Substitutions in a minibinder against a TetR family regulator

A lysine stood out in the site on the target, a TetR family regulatory protein from Clostridiaceae. Aromatic side chains of the starting binder lay against it, and the binder's backbone formed a hydrogen bond with it. All structures here were computed, and every binding outcome was inferred from them without any measurement.

Target sequence: MPKKTFFYLQKEKQDRIIDSAILQFSKVHYNKVTIDSIVEGAKIPKGSFYQYFKNKDDLYEYIFSQIGDEKKEVIENLRKNIGKINFKEYVIMMLQEGQKYEEKDVTLLELKSKFINQCPQELRKKILKNEIAKSYMLLEDIITDYINKGELRKDLKVDKAAYMITSCIISLENYDGVEKFEEIISDILDILINGIK

Starting binder, 80 residues: SDDDAEEEVEKILEMFLKLLSSLANGDDDDDDDSFSFEDAAKLYSMVVEFLRKFANSGTSKDAKKIAYAIAWFLGFILGV

This is the structural model for those sequences.
């Protein structure tokens, strides 16, 4: 995680450092990313890096923490509609917004792929432990909200329900028809929710 | 081509369905270790490779949408 001095920088300079790091980590093997290449792309002095981060791993961890927070924000923005939409509609909207989010920045997809395949095992475990926990806590909160509203059964194992519902929705091969996609997802959710006891 | 993109996304989707089936059937055991991170990571890499290959082309819009949706879900499961 960054040192406090990083957060005192102007936002523009913070962004230059993060954008340079994302670019480097997305282009080359993790082991070949150098602090020199990051500071050069960010247009900062070589010695300045260590004022902001302990090492390359700290910066990498921070980048993935920011990605996790962005994904959380996508889902949280939809959560404001919980009183206005049912659970099935929420899941469909989450899929639609998630697809748009991933399409927005293909460089982040390359970064994530290199992370999964090339990150040293101990650093990968540390990062994934924190970011996976964020993902499931958010889904569990939403399922709990709909249990409390009486739309979902009170006896659901919330962690297992979140995993199964999310996984089954992706099973559809075709997303071109909004009404067909929504109808198919609704039918699958009805089977899963009513069948899980 | 469009045929190539659709064929590749079908393979990706088949692997994804197999992963989901394993998760659904193994709810009470630790099958997550057998079909957990490694299988999801392999599939994520295939999705990214597909999108690298076809995202900027005029090829199948629906295949790309499916791939981005799968990337969202796998990223969610993998913590990325």
């Amino acid at each position: 995680m960054p040192k406090k001095t990083f957060f005192y920088l102007q936002k523009e300079k913070q962004d230059r450092i993060i954008d340079s790091a994302i670019l480097q980590f997305s282009k080359v093997h993790y082991n070949k990313v150098t602090i020199d290449s990051i500071v050069e792309g960010a247009k900062i002095p070589k010695g300045s890096f260590y004022q902001y981060f302990k090492n390359k791993d700290d910066l990498y961890e921070y980048i993935f923490s920011q990605i996790g927070d962005e994904k959380k924000e996508v889902i949280e923005n939809l959560r404001k509609n919980i009183g206005k939409i049912n659970f099935k509609e929420y899941v469909i909207m989450m899929l639609q917004e998630g697809q748009k989010y991933e399409e927005k920045d293909v460089t982040l997809l390359e970064l994530k792929s290199k992370f999964i395949n090339q990150c040293p095992q101990e650093l990968r475990k540390k990062i994934l432990k924190n970011e996976i926990a964020k993902s499931y806590m958010l889904l569990e909160d939403i399922i709990t909200d709909y249990i409390n509203k009486g739309e979902l059964r009170k006896d659901l194992k919330v962690d297992k329900a979140a995993y199964m519902i999310t996984s089954c929705i992706i099973s559809l091969e075709n997303y071109d028809g909004v009404e067909k996609f929504e109808e198919i997802i609704s039918d699958i959710l009805d089977i899963l929710i009513n069948g899980i006891k | 081509s469009d045929d190539d993109a659709e064929e590749e996304v079908e393979k990706i989707l088949e692997m994804f369905l197999k992963l989901l089936s394993s998760l659904a059937n193994g709810d009470d055991d630790d099958d997550d270790d057998s079909f957990s991170f490694e299988d999801a990571a392999k599939l994520y890499s295939m999705v990214v490779e597909f999108l690298r290959k076809f995202a900027n082309s005029g090829t199948s819009k629906d295949a790309k949408k499916i791939a981005y949706a799968i990337a969202w879900f796998l990223g969610f499961i993998l913590g990325v």

That lysine was Lys71, and it met Trp72, Gly75 and Phe76 of the binder's third helix. The second helix ran past target Lys112, Ile116 and Arg124, while the first rested near target Ile170. Each round was made on the best design so far, called the baseline, and compared with it.

Round 1 introduced F73L, which according to the model likely enhanced binding greatly. On the third helix, Phe73 had rested against target Thr166 and Ile170, whereas leucine met target Leu95. The smaller, branched side chain may have fitted this nonpolar stretch better than a rigid ring. F73L entered the baseline.

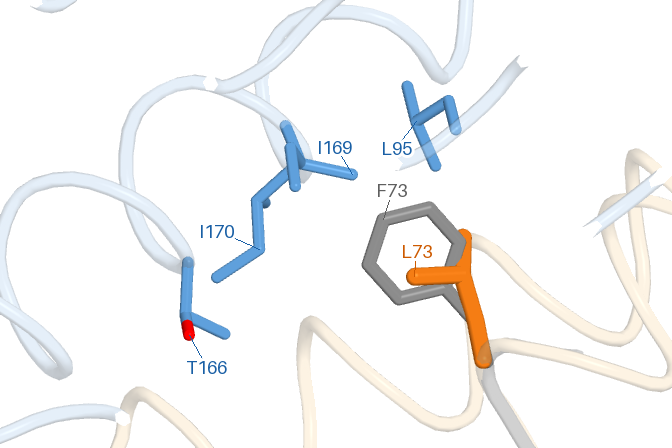
F73L, with the old side chain in gray, the new one in orange, and target Leu95, Thr166, Ile169 and Ile170 in blue. Here and below, any dashes link polar atoms that lie close in one sampled model; the discussion ignores those that don't recur across predictions.

Round 2 paired F37M with Y44W, and the bottom line was much poorer predicted binding. On the second helix, Phe37 had covered target Ile116, Arg124 and Leu128, and Tyr44 had lain along target Lys112, Ser113 and Ile116. The variant could not be placed reliably, so there were no new contacts to show which substitution mattered. Neither was kept.

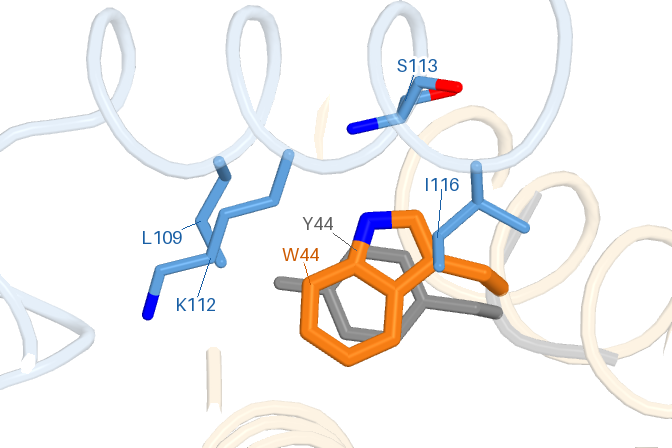
Y44W beside target Leu109, Lys112, Ser113 and Ile116.

Once E6Q, L17N and A41N were introduced in round 3, the modelled interaction weakened sharply. Binder Glu6 had lacked a steady partner, Leu17 had grazed target Ile169, and Ala41 had sat against target Ile116. Polar amides beside isoleucines could be costly, but the variant had no dependable pose in which to check that idea. The baseline stood.

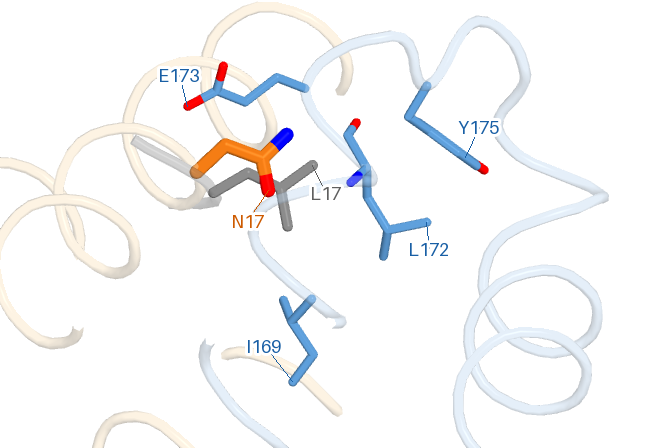
L17N laid onto the earlier design's pose, near target Ile169, Leu172, Glu173 and Tyr175.

As a result of F37K and A71T in round 4, predicted affinity decreased steeply. Lysine gave up the ring's contacts with target Ile116, Arg124 and Leu128 and only brushed Ile132. On the binder's third helix, Thr71 pressed more closely on target Leu109 than alanine had, and Trp72 gained target Leu95. Lost packing and a positive charge near the arginine were plausible causes, although A71T could have contributed. Both were dropped.

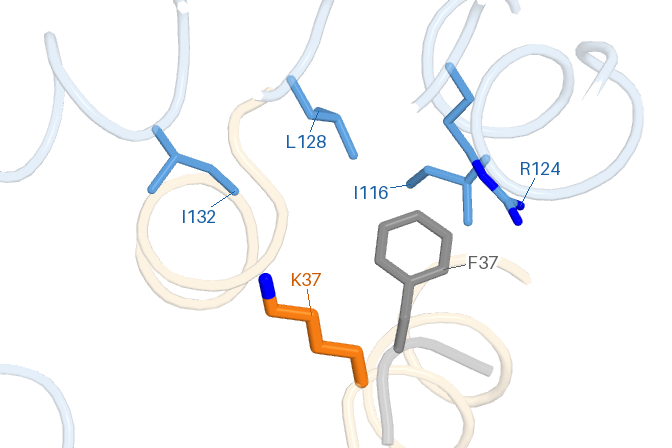
F37K among target Ile116, Arg124, Leu128 and Ile132.

The change in round 5 was G79L, and the computed verdict was strongly destabilizing for binding. Gly79, in the binder's terminal loop, had lightly touched target Leu128, Glu131 and Ile132. With leucine, no trustworthy pose emerged. Glycine takes little room and allows backbone angles that other residues resist, and either property might have been needed here. It was retained.

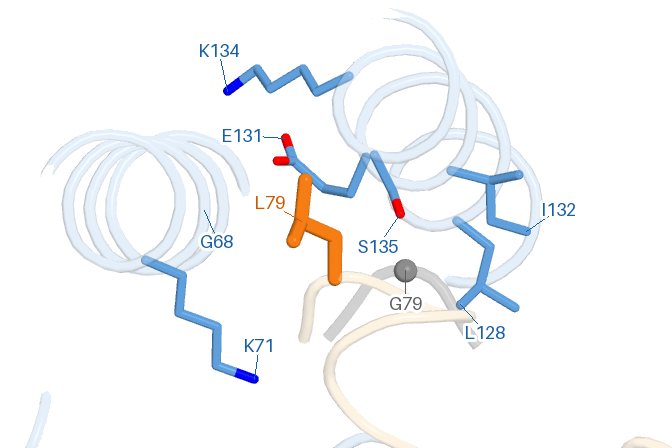
G79L near target Lys71, Leu128, Glu131, Ile132 and Ser135.

Versus the baseline, the round 6 variant with S45I and D62K was predicted to be the stronger binder. On the second helix, Ser45 had formed a hydrogen bond with target Asn117; isoleucine instead packed against both Asn117 and Ile116. On the third, Asp62 had lacked a partner, while lysine reached the oppositely charged target Glu173.

The pose also shifted. Binder Glu38 formed a salt bridge with target Arg124, binder Phe16 and Leu20 met target Ile169 and Thr166 respectively, and binder Val80 left target Phe115. Nonpolar burial and better charge matching may both have helped, but their shares could not be separated. Both substitutions were carried forward.

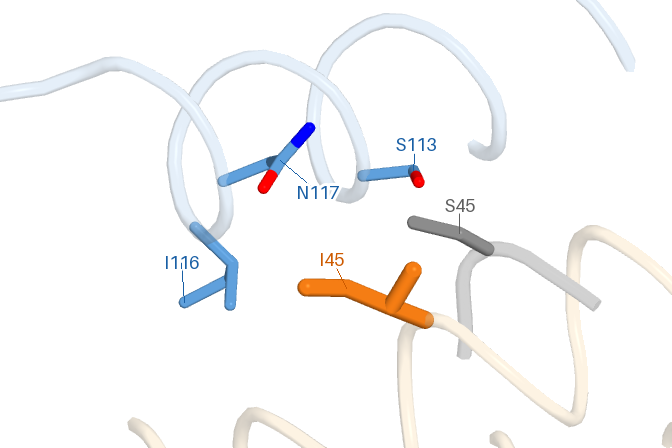
S45I beside target Ser113, Ile116 and Asn117.

Round 7 combined V9T and A63F, which by the model's account likely diminished binding. Neither original residue had a steady target contact, and Thr9 made none either. Phe63 reached target Glu173, and binder Leu17 and Ile66 picked up target Ser167 and Phe181 respectively. However, binder Phe16 and Leu73 both lost target Ile169, which perhaps outweighed the gains. The pair was set aside.

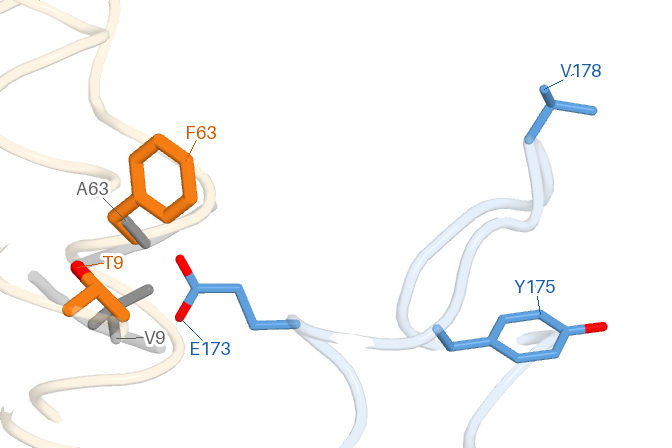
V9T and A63F, with target Glu173, Tyr175 and Val178.

For E6I, F37L and G79Y in round 8, the prediction came down to far poorer binding. Binder Glu6 had been free of steady contacts, Phe37 had leaned on target Arg124 and Ile132, and Gly79 had skimmed target Lys71, Leu128, Glu131 and Ile132. The variant's position was uncertain. Round 5 made the loss of glycine a reasonable suspect, without clearing the other substitutions. None was kept.

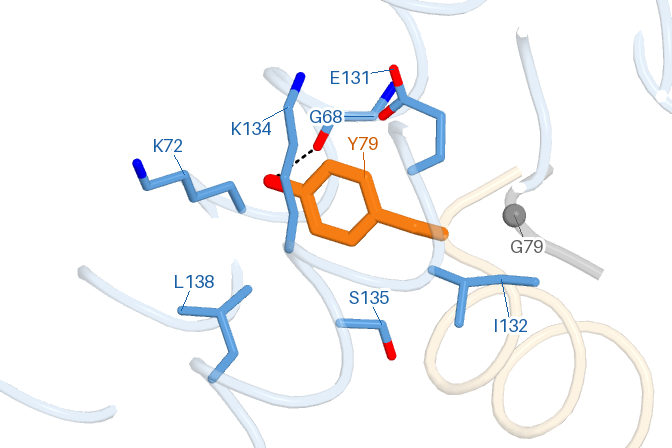
G79Y near target Gly68, Glu131, Ile132, Lys134 and Ser135.

With L20N, A24L and V80I in place for round 9, the computed interaction weakened greatly. On the first helix, position 20 exchanged packing on target Thr166 for a hydrogen bond to Ser167 and contact with Ile169, while position 24 moved from target Tyr163 to Ile169. At the binder's end, Ile80 kept target Phe64, Lys112 and Ile116, traded Leu128 for Phe115, and added a backbone hydrogen bond to Lys71. Binder Phe37 lost target Arg124. These mixed changes did not readily explain so large a decline, and the baseline remained.

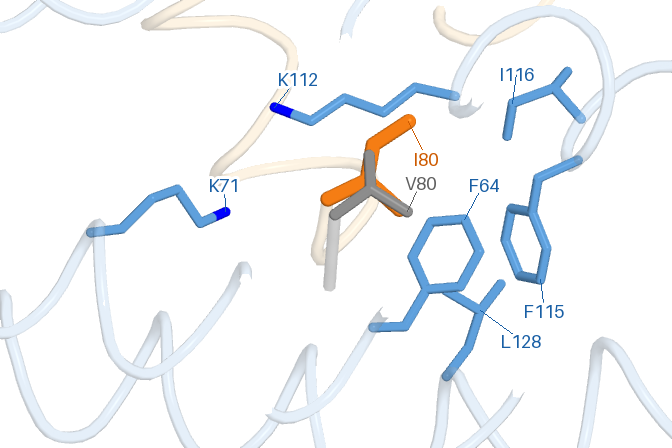
V80I among target Phe64, Lys71, Lys112, Phe115, Ile116 and Leu128.

Following S21L, A69M and F76L in round 10, predicted affinity increased. On the third helix, Ala69 had scarcely reached target Gln99 and Leu172; the long, flexible methionine packed against both, as well as Leu95, Ile169 and Glu173. Binder Leu76 preserved the ring's contacts with target Lys71, Ile75 and Ser135 and added a backbone hydrogen bond to Ser135. On the first helix, position 21 left target Tyr163 for a glancing contact with Ile188.

Binder Val80 also gained a backbone hydrogen bond to target Lys71, although binder Phe16 and Leu73 lost target Ile169, and Leu20 lost target Thr166. Filling the space around position 69 was an attractive explanation, but no variant isolated it. All three substitutions joined the baseline.

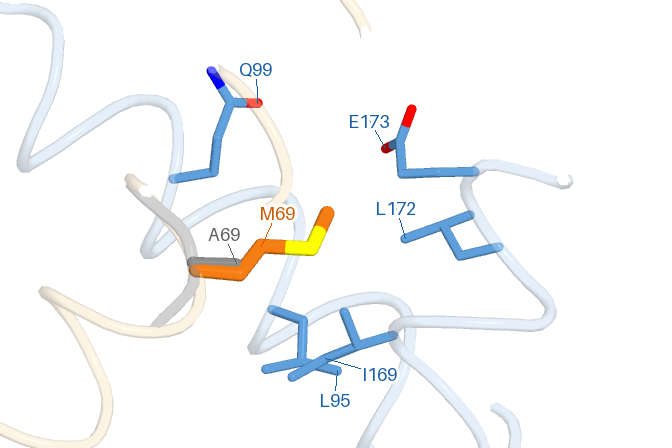
A69M among target Leu95, Gln99, Ile169, Leu172 and Glu173.

Round 11 comprised F16L, L21Y and Y68Q, with a modelled verdict of destabilizing for binding. Binder Tyr68 had spanned target Gln99, Glu102, Glu103 and Leu109. Glutamine kept the polar neighbours and hydrogen-bonded to Gln99 but lost Leu109, and binder Trp72 lost target Glu102. On the first helix, previously unengaged position 16 reached target Thr166, and Tyr21 settled against target Ile188. These and other gains may not have repaid the loss of the ring at 68, though that was not tested alone. The variant was dropped.

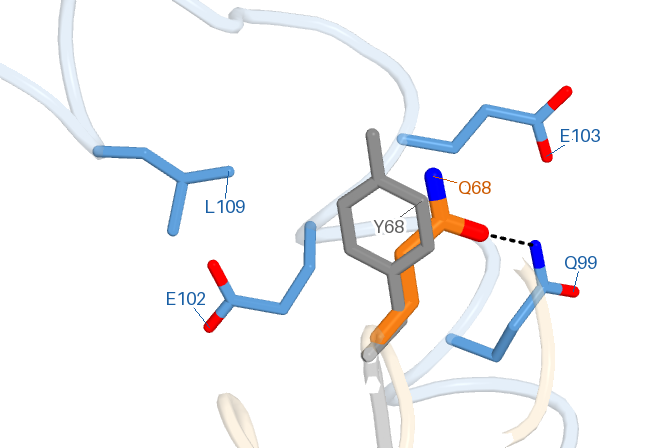
Y68Q beside target Gln99, Glu102, Glu103 and Leu109.

Round 12 tested G79H, and the model indicated that it likely reduced binding. Histidine packed against target Ile132, which glycine had only grazed, and the first helix gained contacts with target Thr166 and Ile170. Meanwhile binder Leu76 lost its backbone hydrogen bond to target Ser135, Ile45 lost target Ile116, and Glu14 lost target Phe181. Such scattered changes suggested that making room for a side chain disturbed the wider fit. Gly79 stayed.

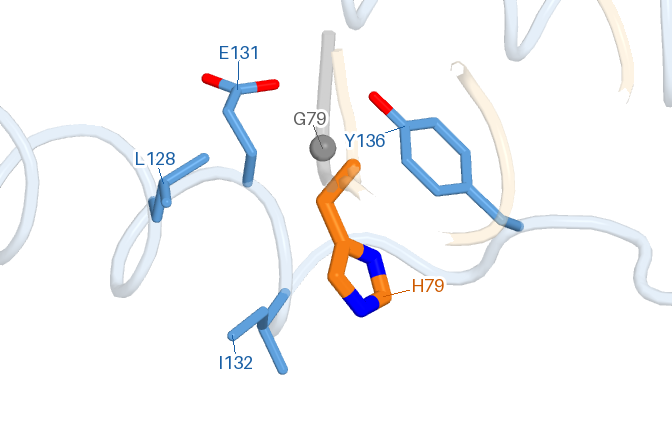
G79H near target Leu128, Glu131, Ile132 and Tyr136.

The bottom line on F37W in round 13 was that predicted binding was essentially unaffected. In this baseline, binder Phe37 only brushed target Arg124 and Ile132. Tryptophan lay against target Ile116, Arg124 and Leu128, and binder Tyr44 also reached Ile116. The larger ring was accommodated, but its extra contacts brought no evident advantage, so phenylalanine remained.

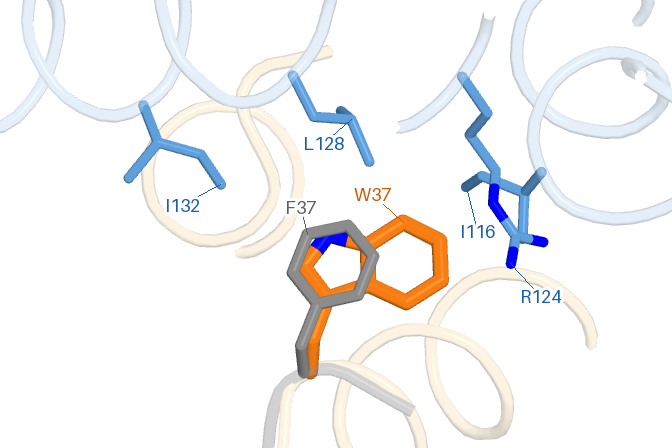
F37W among target Ile116, Arg124, Leu128 and Ile132.

After L17A was introduced in round 14, the modelled interaction persisted about unaltered. This first-helix leucine had touched target Thr166 and Ile185, whereas alanine met Ile170. Binder Leu20 took up target Thr166, and Lys62 hydrogen-bonded to the backbone of target Glu173, possibly compensating for the smaller side chain. The baseline kept Leu17.

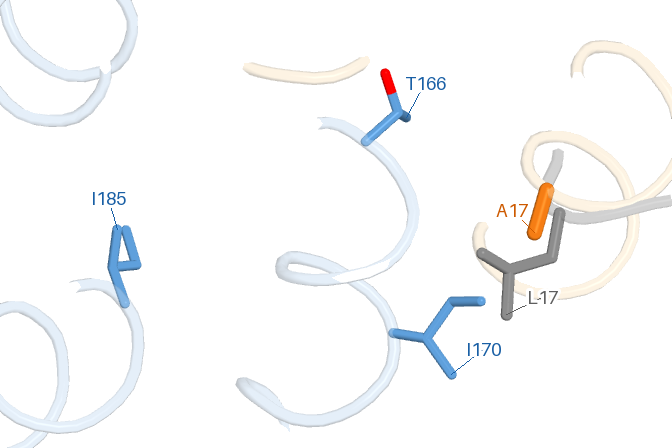
L17A beside target Thr166, Ile170 and Ile185.

As a result of Y44M in round 15, expected affinity decreased. Binder Tyr44 had lain along target Lys112 and Ser113, and methionine contacted Ile116 instead. Binder Val80 lost that same isoleucine, and Glu14 lost target Phe181. A flat ring can cover the hydrocarbon stem of a lysine, and methionine apparently could not replace it here. Tyrosine was retained.

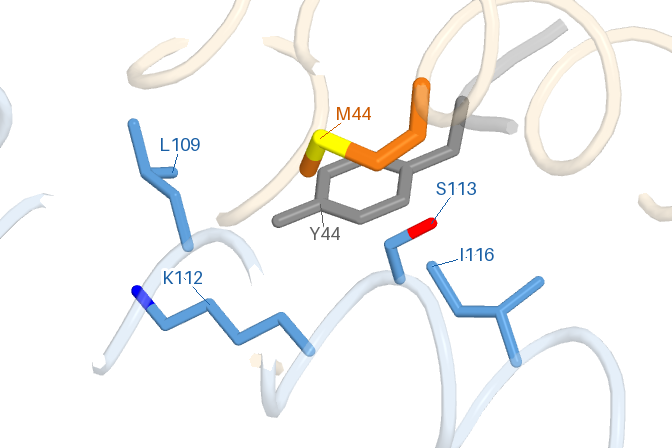
Y44M beside target Leu109, Lys112, Ser113 and Ile116.

The round 16 entry was E6Q, L73K and L76K, computed to be severely destabilizing for binding. Binder Glu6 had just reached target Tyr175. Leu73 had nestled against target Leu95 and Ile165, and Leu76 against target Lys71, Ile75 and Ser135. No reliable pose was found. Burying charges in largely nonpolar surroundings, one beside a target lysine, was a likely cause, though the individual effects were unresolved. The baseline was unchanged.

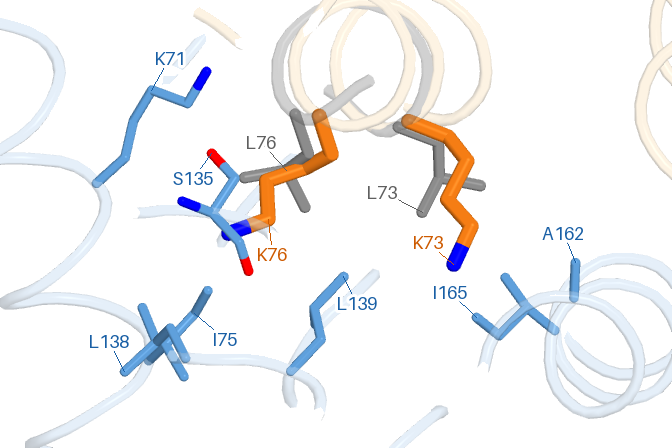
L76K and L73K laid onto the earlier design's pose, near target Lys71, Ile75, Ser135, Leu139 and Ile165.

Versus the baseline, the A41G variant of round 17 was predicted to be about as good a binder. On the second helix, alanine and glycine alike only skimmed target Ile116, so the missing methyl group had probably contributed little. Binder Leu20 gained target Thr166 and Tyr44 gained target Ile116, with no clear benefit. Ala41 was kept.

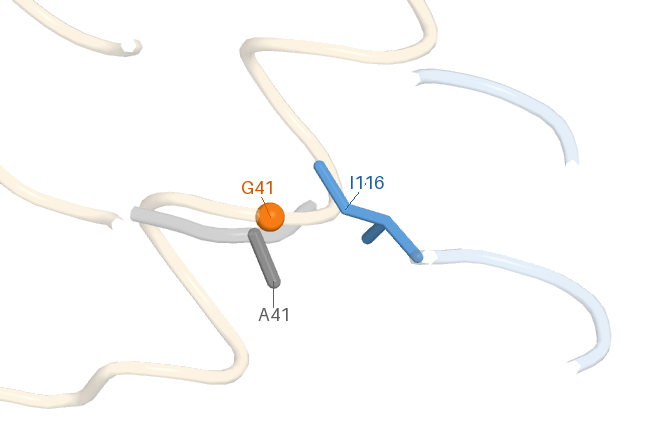
A41G beside target Ile116.

Round 18 brought I45T, L73F and L76M, which from what the model said likely diminished binding. Binder Thr45 replaced packing on target Ile116 and Asn117 with a hydrogen bond to the latter. Phe73 left target Leu95 and Ile165 for Thr166 and Ile169, while Met76 preserved leucine's contacts. As the pose shifted, binder Tyr44 gained target Ile116, and target Phe181 passed from binder Glu14 to Met69. The result agreed with rounds 1 and 6, which these changes partly reversed, but it singled out no substitution. None was adopted.

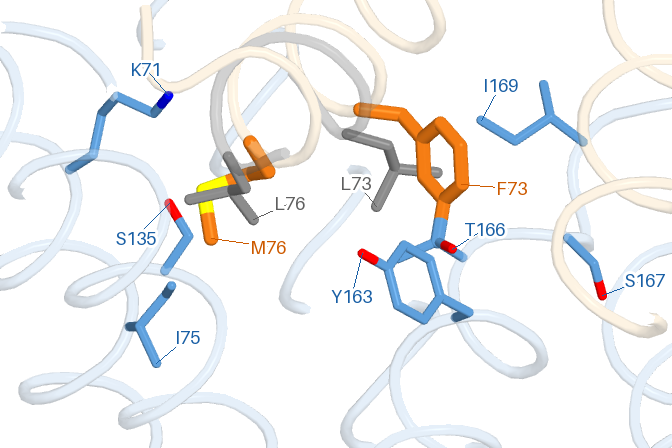
L76M and L73F near target Lys71, Ile75, Ser135, Thr166 and Ile169.

The best design overall came from round 10 and carried S21L, S45I, D62K, A69M, F73L and F76L. It was predicted to bind far better than the start, and its interface was modelled with confidence.

Final binder: SDDDAEEEVEKILEMFLKLLLSLANGDDDDDDDSFSFEDAAKLYIMVVEFLRKFANSGTSKKAKKIAYMIAWLLGLILGV

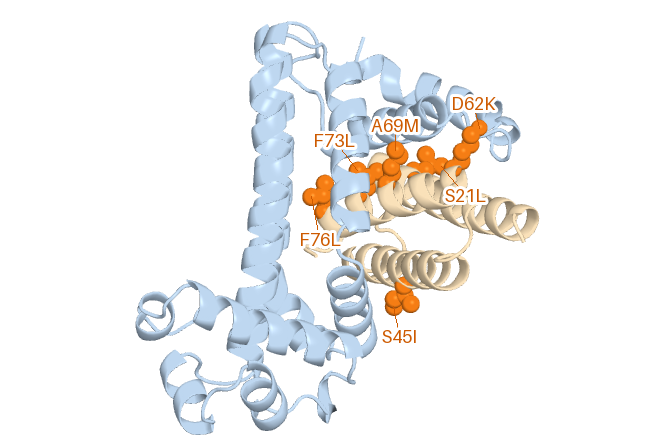
The whole final complex, with the target in pale blue, the binder in pale orange and the side chains that differ from the start as orange spheres.

The predictions favored a binder anchored by its third helix. Trp72, never varied, lay among target Lys71, Val74, Ile75, Met94 and Tyr101, and Tyr68 reached from target Gln99 to Leu109. The clearest preference was for leucine over phenylalanine at 73, against target Leu95 and Ile165. Nonpolar Met69 and Leu76 were favored as part of a group, as were Ile45 against target Ile116 and Lys62 near target Glu173. On the second helix, tyrosine suited position 44, either phenylalanine or tryptophan served at 37, and Glu38 and Arg52 paired with target Arg124 and Glu110. At the binder's end, the predictions favored glycine at 79, beside a Val80 whose backbone hydrogen-bonded to target Lys71 and Lys112.

The changes to avoid were bulky side chains at 79 and methionine at 44. Less certainly, since they came with other substitutions, the predictions also disfavored lysine at 37, 73 or 76 and polar amides at 17, 20, 41 or 68.